Engineer: The target is a bacterial 8-oxo-dGTP diphosphatase: MKIVTAAIIENNGKVLLTRRSRGQALGGRWEFPGGKLEEGESLQQCLEREIQEELSVKIKAGDIFDESVFHYEKGTIRLVAIHAELLQEDIQLSVHDKFDWVEKKLLGTYDFAPADIPIAKKLQESCSDE

The starting design is an 86-residue minibinder: GEEERRRLRRRIIREFIGVLKRHRDEGGSLKEAADAFVEVLKELGVDFDDLDDDLSYIFFSVAAASDDDKSYYDMFIESLEELLAQ

Structure prediction before any mutation:
């Protein structure tokens, strides 16, 4: 089983999105930052490590927002979206080429990588309940 | 060395493109394409866990994508073709 984490970082009513760099797979597509769980890590440790590596900021990981389980015959992938509190504001990108702070109702205007679309839709739905 | 790894990487990319095109053209699913790619890796003697980040990400994206949008095949194929052109 492969487990991948994705960070739902909210600040001032907006959520953080990052854009994959040109020259990478799916370059130019937007995603929630995160990465693959490594041996010996909790989900929270993984998320905090990945955000430090990719964005150069500390976060405090919180509760799971959403889980998706993708089954294919040879295996299973689990994508875990986790709420996170931003502890530092000075984002420095190391692998992504752009970031935006985005109102939840506007997430549909971004070209997401396919795996992130369900997360974005769920976040939009949480806003429409107003 | 480095050149041999680069040649193997290009071979893996071409095989993945072929798998995606076949499943797109024959009415297969993205999940079936992911399974077929794992078999290609076995035939090439490539450990799945040794794939670089880009190939791992494409595979994850293929396995995770909804099958009800056929445009995803072309998106994945285009991304792989761009990697191959580097």
């Amino acid at each position: 089983m492969k487990i991948v984490t994705a960070a739902i970082i909210e600040n001032n009513g907006k959520v953080l999105l990052t854009r994959r760099s040109r020259g990478q797979a799916l370059g130019g597509r937007w995603e929630f930052p995160g990465g693959k769980l490594e041996e010996g890590e909790s989900l929270q440790q993984c998320l905090e490590r990945e955000i430090q590596e990719e964005l150069s900021v500390k976060i405090k990981a919180g509760d799971i927002f959403d889980e998706s389980v993708f089954h294919y015959e040879k295996g299973t992938i689990r994508l875990v979206a986790i709420h996170a509190e931003l502890l530092q504001e000075d984002i420095q990108l190391s692998v992504h080429d752009k970031f935006d702070w985005v109102e939840k109702k506007l997430l549909g205007t971004y070209d997401f990588a396919p795996a992130d679309i369900p997360i974005a839709k769920k976040l939009q739905e949480s806003c429409s309940d107003e | 060395g480095e050149e041999e790894r680069r040649r193997l990487r290009r071979r893996i990319i071409r095989e993945f493109i072929g798998v995606l095109k076949r499943h797109r053209d024959e009415g297969g699913s993205l999940k079936e394409a992911a399974d077929a790619f794992v078999e290609v890796l076995k035939e090439l003697g490539v450990d799945f866990d040794d794939l670089d980040d880009d190939l791992s990400y494409i595979f994850f994206s293929v396995a995770a994508a909804s099958d009800d949008d056929k445009s995803y095949y072309d998106m994945f194929i285009e991304s792989l073709e761009e990697l191959l052109a580097q």

How does it sit?

Analyst: All the structures and binding effects here are computed, not measured. On binder helix 3, Asp54, Tyr57 and Ile58 meet the target loop around Ala25 and Leu26, while Phe59, Phe60 and Ala64 lie against the target's strands. Binder helix 4 covers target Leu26 and Pro114, and helix 2 runs beside target Tyr72, Glu73 and Lys74.

Engineer: Binder Ser61, on helix 3, only grazes target Leu26. How does p.Ser61His alter the way the binder recognises the target?

Analyst: Predicted recognition improves, and this variant becomes the running best. His61 rests against target Leu26, Ala113, Pro114 and Ala115, and hydrogen-bonds to the Ala115 backbone. The ring probably fills space that serine leaves open while supplying a polar partner for that backbone.

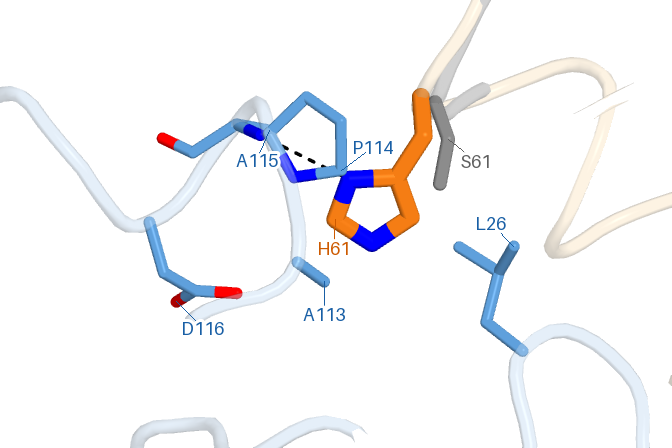
The p.Ser61His site, with the old side chain gray, the new one orange, and target Leu26, Ala113, Pro114, Ala115 and Asp116 blue. Throughout, dashed lines are the polar contacts of just the one model drawn; the description keeps to bonds found in a majority of the models.

Engineer: Binder Phe60, on helix 3, touches target Val4, Ile77, Leu79 and Ala115. Binder Tyr72, on helix 4, touches target Pro114. Is p.Phe60Ala with p.Tyr72Ala harmful or helpful?

Analyst: Harmful, the predictions suggest, so both edits are dropped. Ala60 reaches only target Ile77, and Ala72 has no lasting contact. Uncovering the hydrophobic patch beneath Phe60 is a likely cost, though this variant cannot separate the edits.

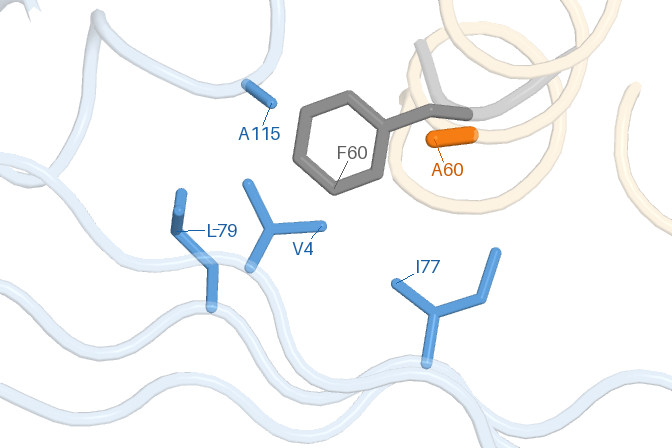
The p.Phe60Ala site, with target Val4, Ile77, Leu79 and Ala115.

Engineer: Binder Phe48, in a loop, leans on target Lys2. Is p.Phe48Trp enhancing, neutral or detrimental for interface affinity?

Analyst: Neutral, as modelled, and the running best stands. Trp48 keeps target Lys2 and adds Lys36, but more contact with flexible lysines may be worth little.

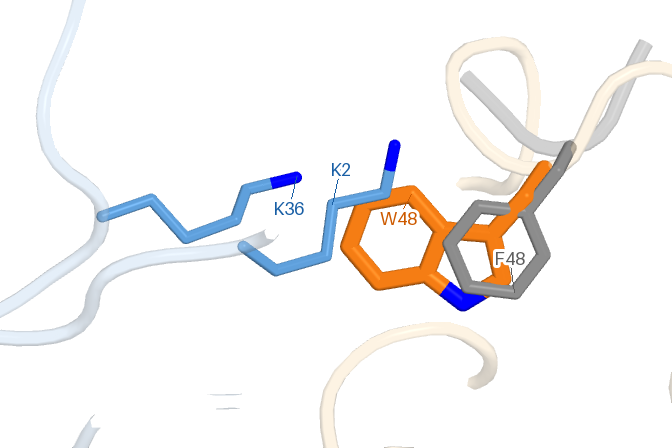
The p.Phe48Trp site, with target Lys2 and Lys36.

Engineer: Binder Arg11, on helix 1, has no regular target partner, while binder Tyr72 meets target Pro114. Does p.Arg11Glu with p.Tyr72Asp help or hurt?

Analyst: Neither, by prediction, and the pair is set aside. Neither new residue holds a target contact. The ring at binder position 72 seems dispensable, which points toward Phe60 as the source of the double alanine variant's loss, without proving it.

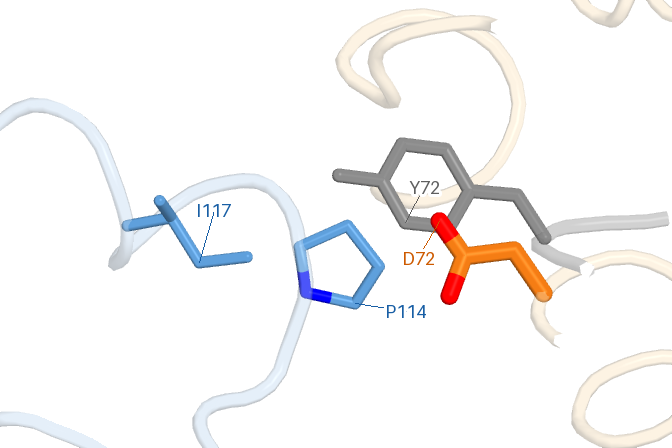
The p.Tyr72Asp site, with target Pro114 and Ile117.

Engineer: Binder Ser79, on helix 4, touches target Leu26 and hydrogen-bonds to its backbone. How does p.Ser79Val alter recognition?

Analyst: Predicted recognition worsens greatly, so serine stays. Val79 touches target Ala25 and Leu26, but the hydrogen bond is gone, as is the one from binder Gln86 to the target Gly23 backbone. Valine probably covers a polar backbone group without satisfying it, and its branching may crowd the loop.

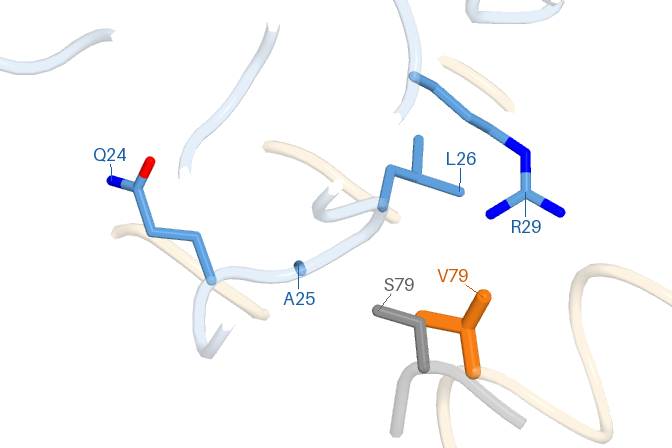
The p.Ser79Val site, with target Gln24, Ala25, Leu26 and Arg29.

Engineer: Binder Asp35, on helix 2, lies against target Tyr72, Glu73 and Lys74, hydrogen-bonding to the backbone of the latter two. Binder His61 spans target Leu26 and the stretch from Ala113 to Ala115. Is p.Asp35Arg with p.His61Trp harmful or helpful?

Analyst: Very harmful in the predictions, and neither edit is kept. The binder shifts on the target, and Arg35 finds no stable partner. Trp61 touches target Leu26 and Ala115 but lacks histidine's backbone hydrogen bond. An oversized ring and lost hydrogen bonds at both sites could each contribute.

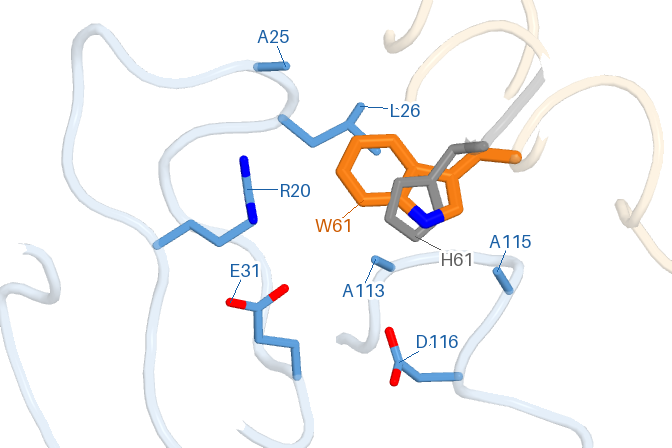
The p.His61Trp site, with target residues including Leu26, Ala113, Ala115 and Asp116.

Engineer: On binder helix 2, Phe37 makes no sustained target contact, and Glu39 forms a salt bridge with target Lys74. How would you classify p.Phe37Met with p.Glu39Arg: enhancing, neutral or detrimental?

Analyst: Enhancing for predicted affinity, and both join His61 in the running best. Arg39 lies along target Glu73 and forms a salt bridge with it, while Met37 stays off the interface. A positive charge may suit this spot because binder Asp35 sits close to the same glutamate. Met37 could also matter through the binder's own packing, so neither edit gets sole credit.

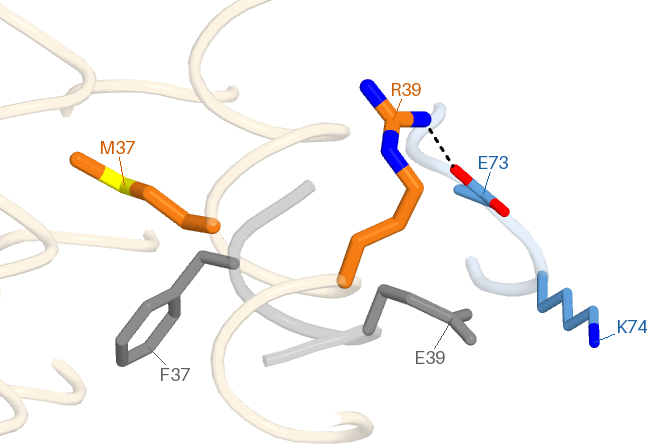
The p.Glu39Arg and p.Phe37Met sites, with target Glu73 and Lys74.

Engineer: Binder Glu2, on helix 1, sits away from the target. Does p.Glu2Arg help or hurt?

Analyst: Neither, as computed, so Glu2 remains. Arg2 makes no contact either, and the reversed charge is presumably too distant to matter.

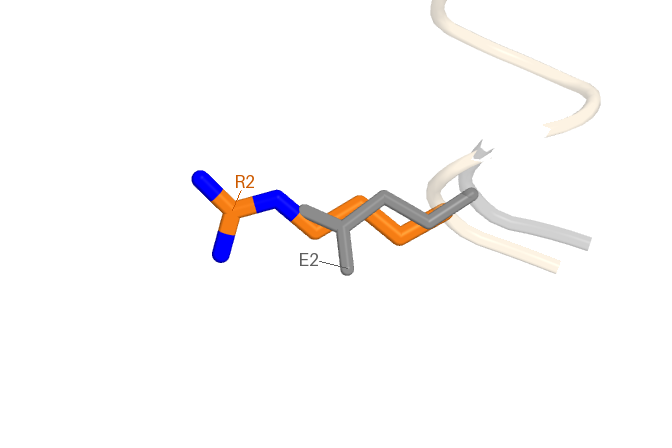
The p.Glu2Arg site, with no target residue near enough to draw.

Engineer: In the running best, binder Tyr72 now just brushes target Ile117. How does p.Tyr72Phe alter recognition?

Analyst: Predicted recognition is essentially unchanged, and tyrosine stays. Phe72 settles against target Pro114 and Ile117, but this position again seems to contribute little.

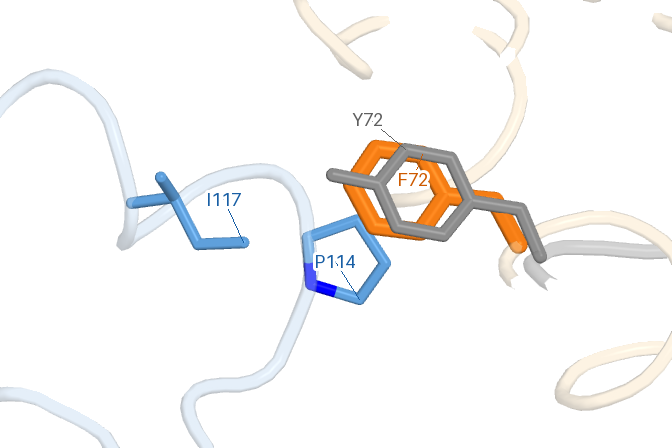
The p.Tyr72Phe site, with target Pro114 and Ile117.

Engineer: Binder Ala63, on helix 3, makes glancing contact with target Phe70 and Ile77. Is p.Ala63Val harmful or helpful?

Analyst: Neither, going by the predictions, so it is not carried forward. Val63 sits against target Phe70, Tyr72 and Ile77. There appears to be room for a larger side chain, but little reward for it.

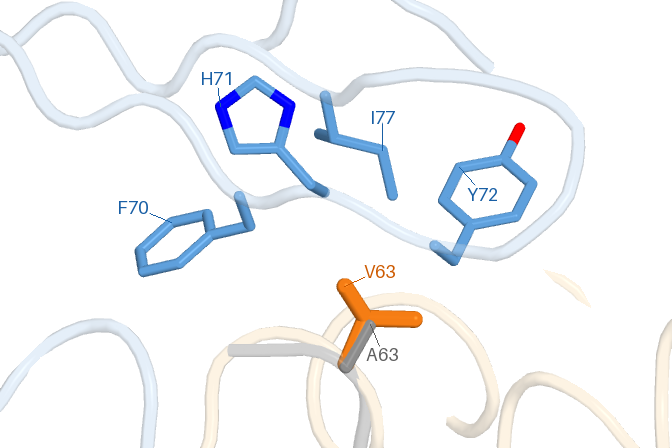
The p.Ala63Val site, with target Phe70, His71, Tyr72 and Ile77.

Engineer: Its neighbour, binder Ala64, touches target Phe70 and Ala115. Is p.Ala64Phe enhancing, neutral or detrimental?

Analyst: Neutral for computed affinity, leaving the running best as it is. Phe64 keeps those partners and adds target Ser68, Val69, Ile77, Arg78 and Leu79. Meanwhile binder Asp35 loses its contact and backbone hydrogen bond with target Glu73, so a gain in one place may be offset in another.

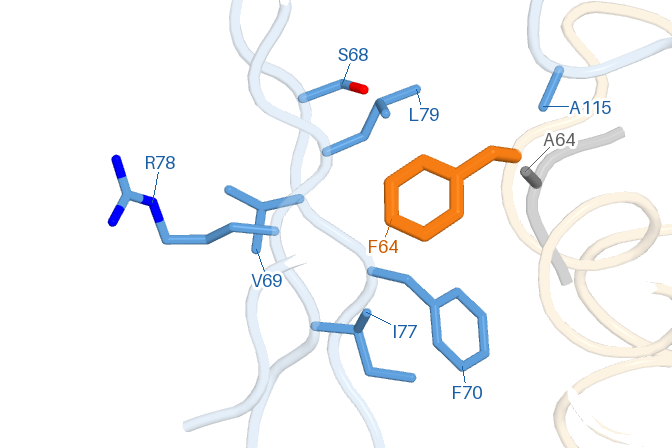
The p.Ala64Phe site, with target Ser68, Val69, Phe70, Ile77, Arg78, Leu79 and Ala115.

Engineer: Binder Asp54, on helix 3, touches target Gln24 and Ala25 and hydrogen-bonds to the Ala25 backbone. Binder Phe76, on helix 4, contacts target Leu26 and Pro114. Does p.Asp54Met with p.Phe76Glu help or hurt?

Analyst: It hurts predicted binding badly, and both edits are discarded. Met54 retains only target Gln24, and Glu76 scarcely reaches Leu26 and Pro114. Losing a hydrogen bond could explain it, as could putting a charge beside hydrophobic residues, and their shares are unknown.

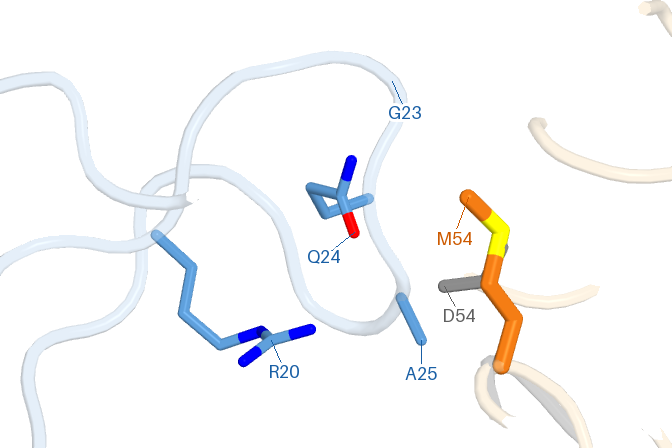
The p.Asp54Met site, with target Arg20, Gly23, Gln24 and Ala25.

Engineer: Binder Asp35 hydrogen-bonds to the backbone of target Glu73, close to that residue's negative charge. How does p.Asp35Asn alter recognition?

Analyst: Modelled recognition is about the same, so aspartate stays. Asn35 keeps the bond, also touches target Tyr72, and removes the pairing of like charges. That repulsion may already be mild with binder Arg39 nearby.

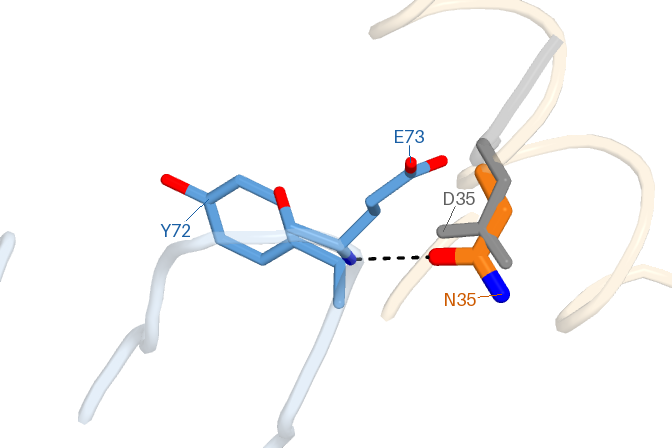
The p.Asp35Asn site, with target Tyr72 and Glu73.

Engineer: Binder Leu83, on helix 4, rests on target Ala25. Is p.Leu83Tyr harmful or helpful?

Analyst: Harmful, as predicted, and leucine is retained. Tyr83 still touches target Ala25 and gains a hydrogen bond to its backbone, but binder Gln86 loses its bond to target Gly23. The larger ring may disturb how the end of the binder meets this loop.

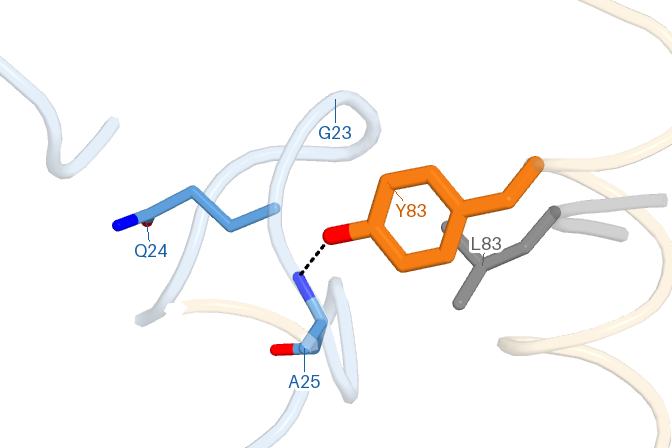
The p.Leu83Tyr site, with target Gly23, Gln24 and Ala25.

Engineer: Binder Ser66, in the loop between helices 3 and 4, has no persistent target contact. Is p.Ser66Pro enhancing, neutral or detrimental?

Analyst: Enhancing for expected affinity, and it enters the running best. Pro66 nestles against target Pro114, Ile117 and Pro118, and binder Tyr72 gains firmer contact with Ile117. Proline probably suits this nonpolar surface, and it may also stiffen the binder loop.

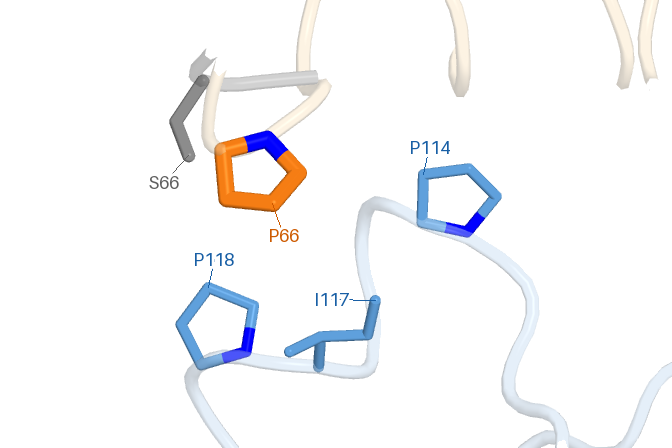
The p.Ser66Pro site, with target Pro114, Ile117 and Pro118.

Engineer: With Pro66 in place, binder Glu2 is still off the interface, and binder Asp35 still bonds to the target Glu73 backbone. Does p.Glu2Arg with p.Asp35Asn help or hurt?

Analyst: Neither, in the predictions, so the pair is left out. Arg2 has no target partner and Asn35 preserves the hydrogen bond, which fits the neutral result of each edit alone.

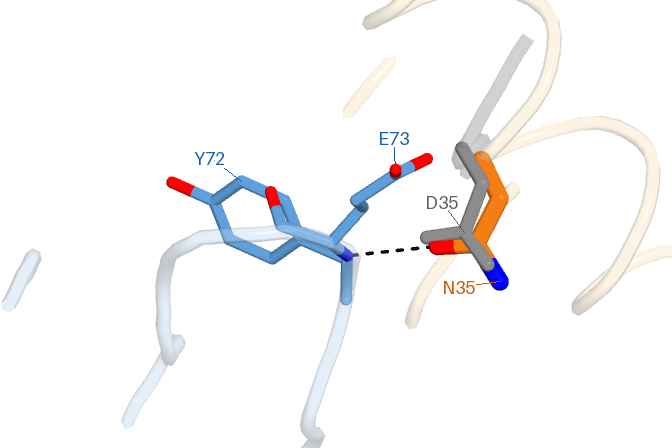
The p.Asp35Asn site in this paired variant, with target Tyr72 and Glu73.

Engineer: Which design is best overall?

Analyst: The one carrying p.Phe37Met, p.Glu39Arg, p.Ser61His and p.Ser66Pro. It is predicted to be far better than the start, and its interface is modelled with confidence.

Its sequence is: GEEERRRLRRRIIREFIGVLKRHRDEGGSLKEAADAMVRVLKELGVDFDDLDDDLSYIFFHVAAAPDDDKSYYDMFIESLEELLAQ

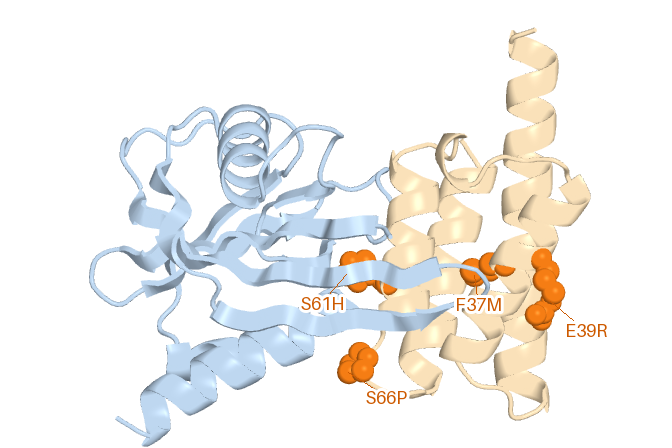
The whole final complex, with the target pale blue, the binder pale orange, and side chains that differ from the start as orange spheres.

Engineer: What does this target want from a binder?

Analyst: The clearest evidence comes from single edits. The predictions favor histidine at binder position 61, bonding to the target Ala115 backbone, and proline at 66, against target Pro114, Ile117 and Pro118. Along the target's Ala25 and Leu26 loop, they prefer a small hydrogen-bonding serine to valine at binder position 79, and leucine to tyrosine at 83.

Paired edits give less certain support to large hydrophobic rings at binder positions 60 and 76, aspartate at 54, and arginine at 39 facing target Glu73, alongside Met37. At binder position 35, aspartate and asparagine serve about equally as backbone partners.

The predictions argue against giving up hydrogen bonds to the Ala25 and Leu26 loop, and probably against shrinking Phe60, charging position 76 or overfilling position 61. Extra bulk at binder positions 48, 63 and 64 adds contact without a predicted gain.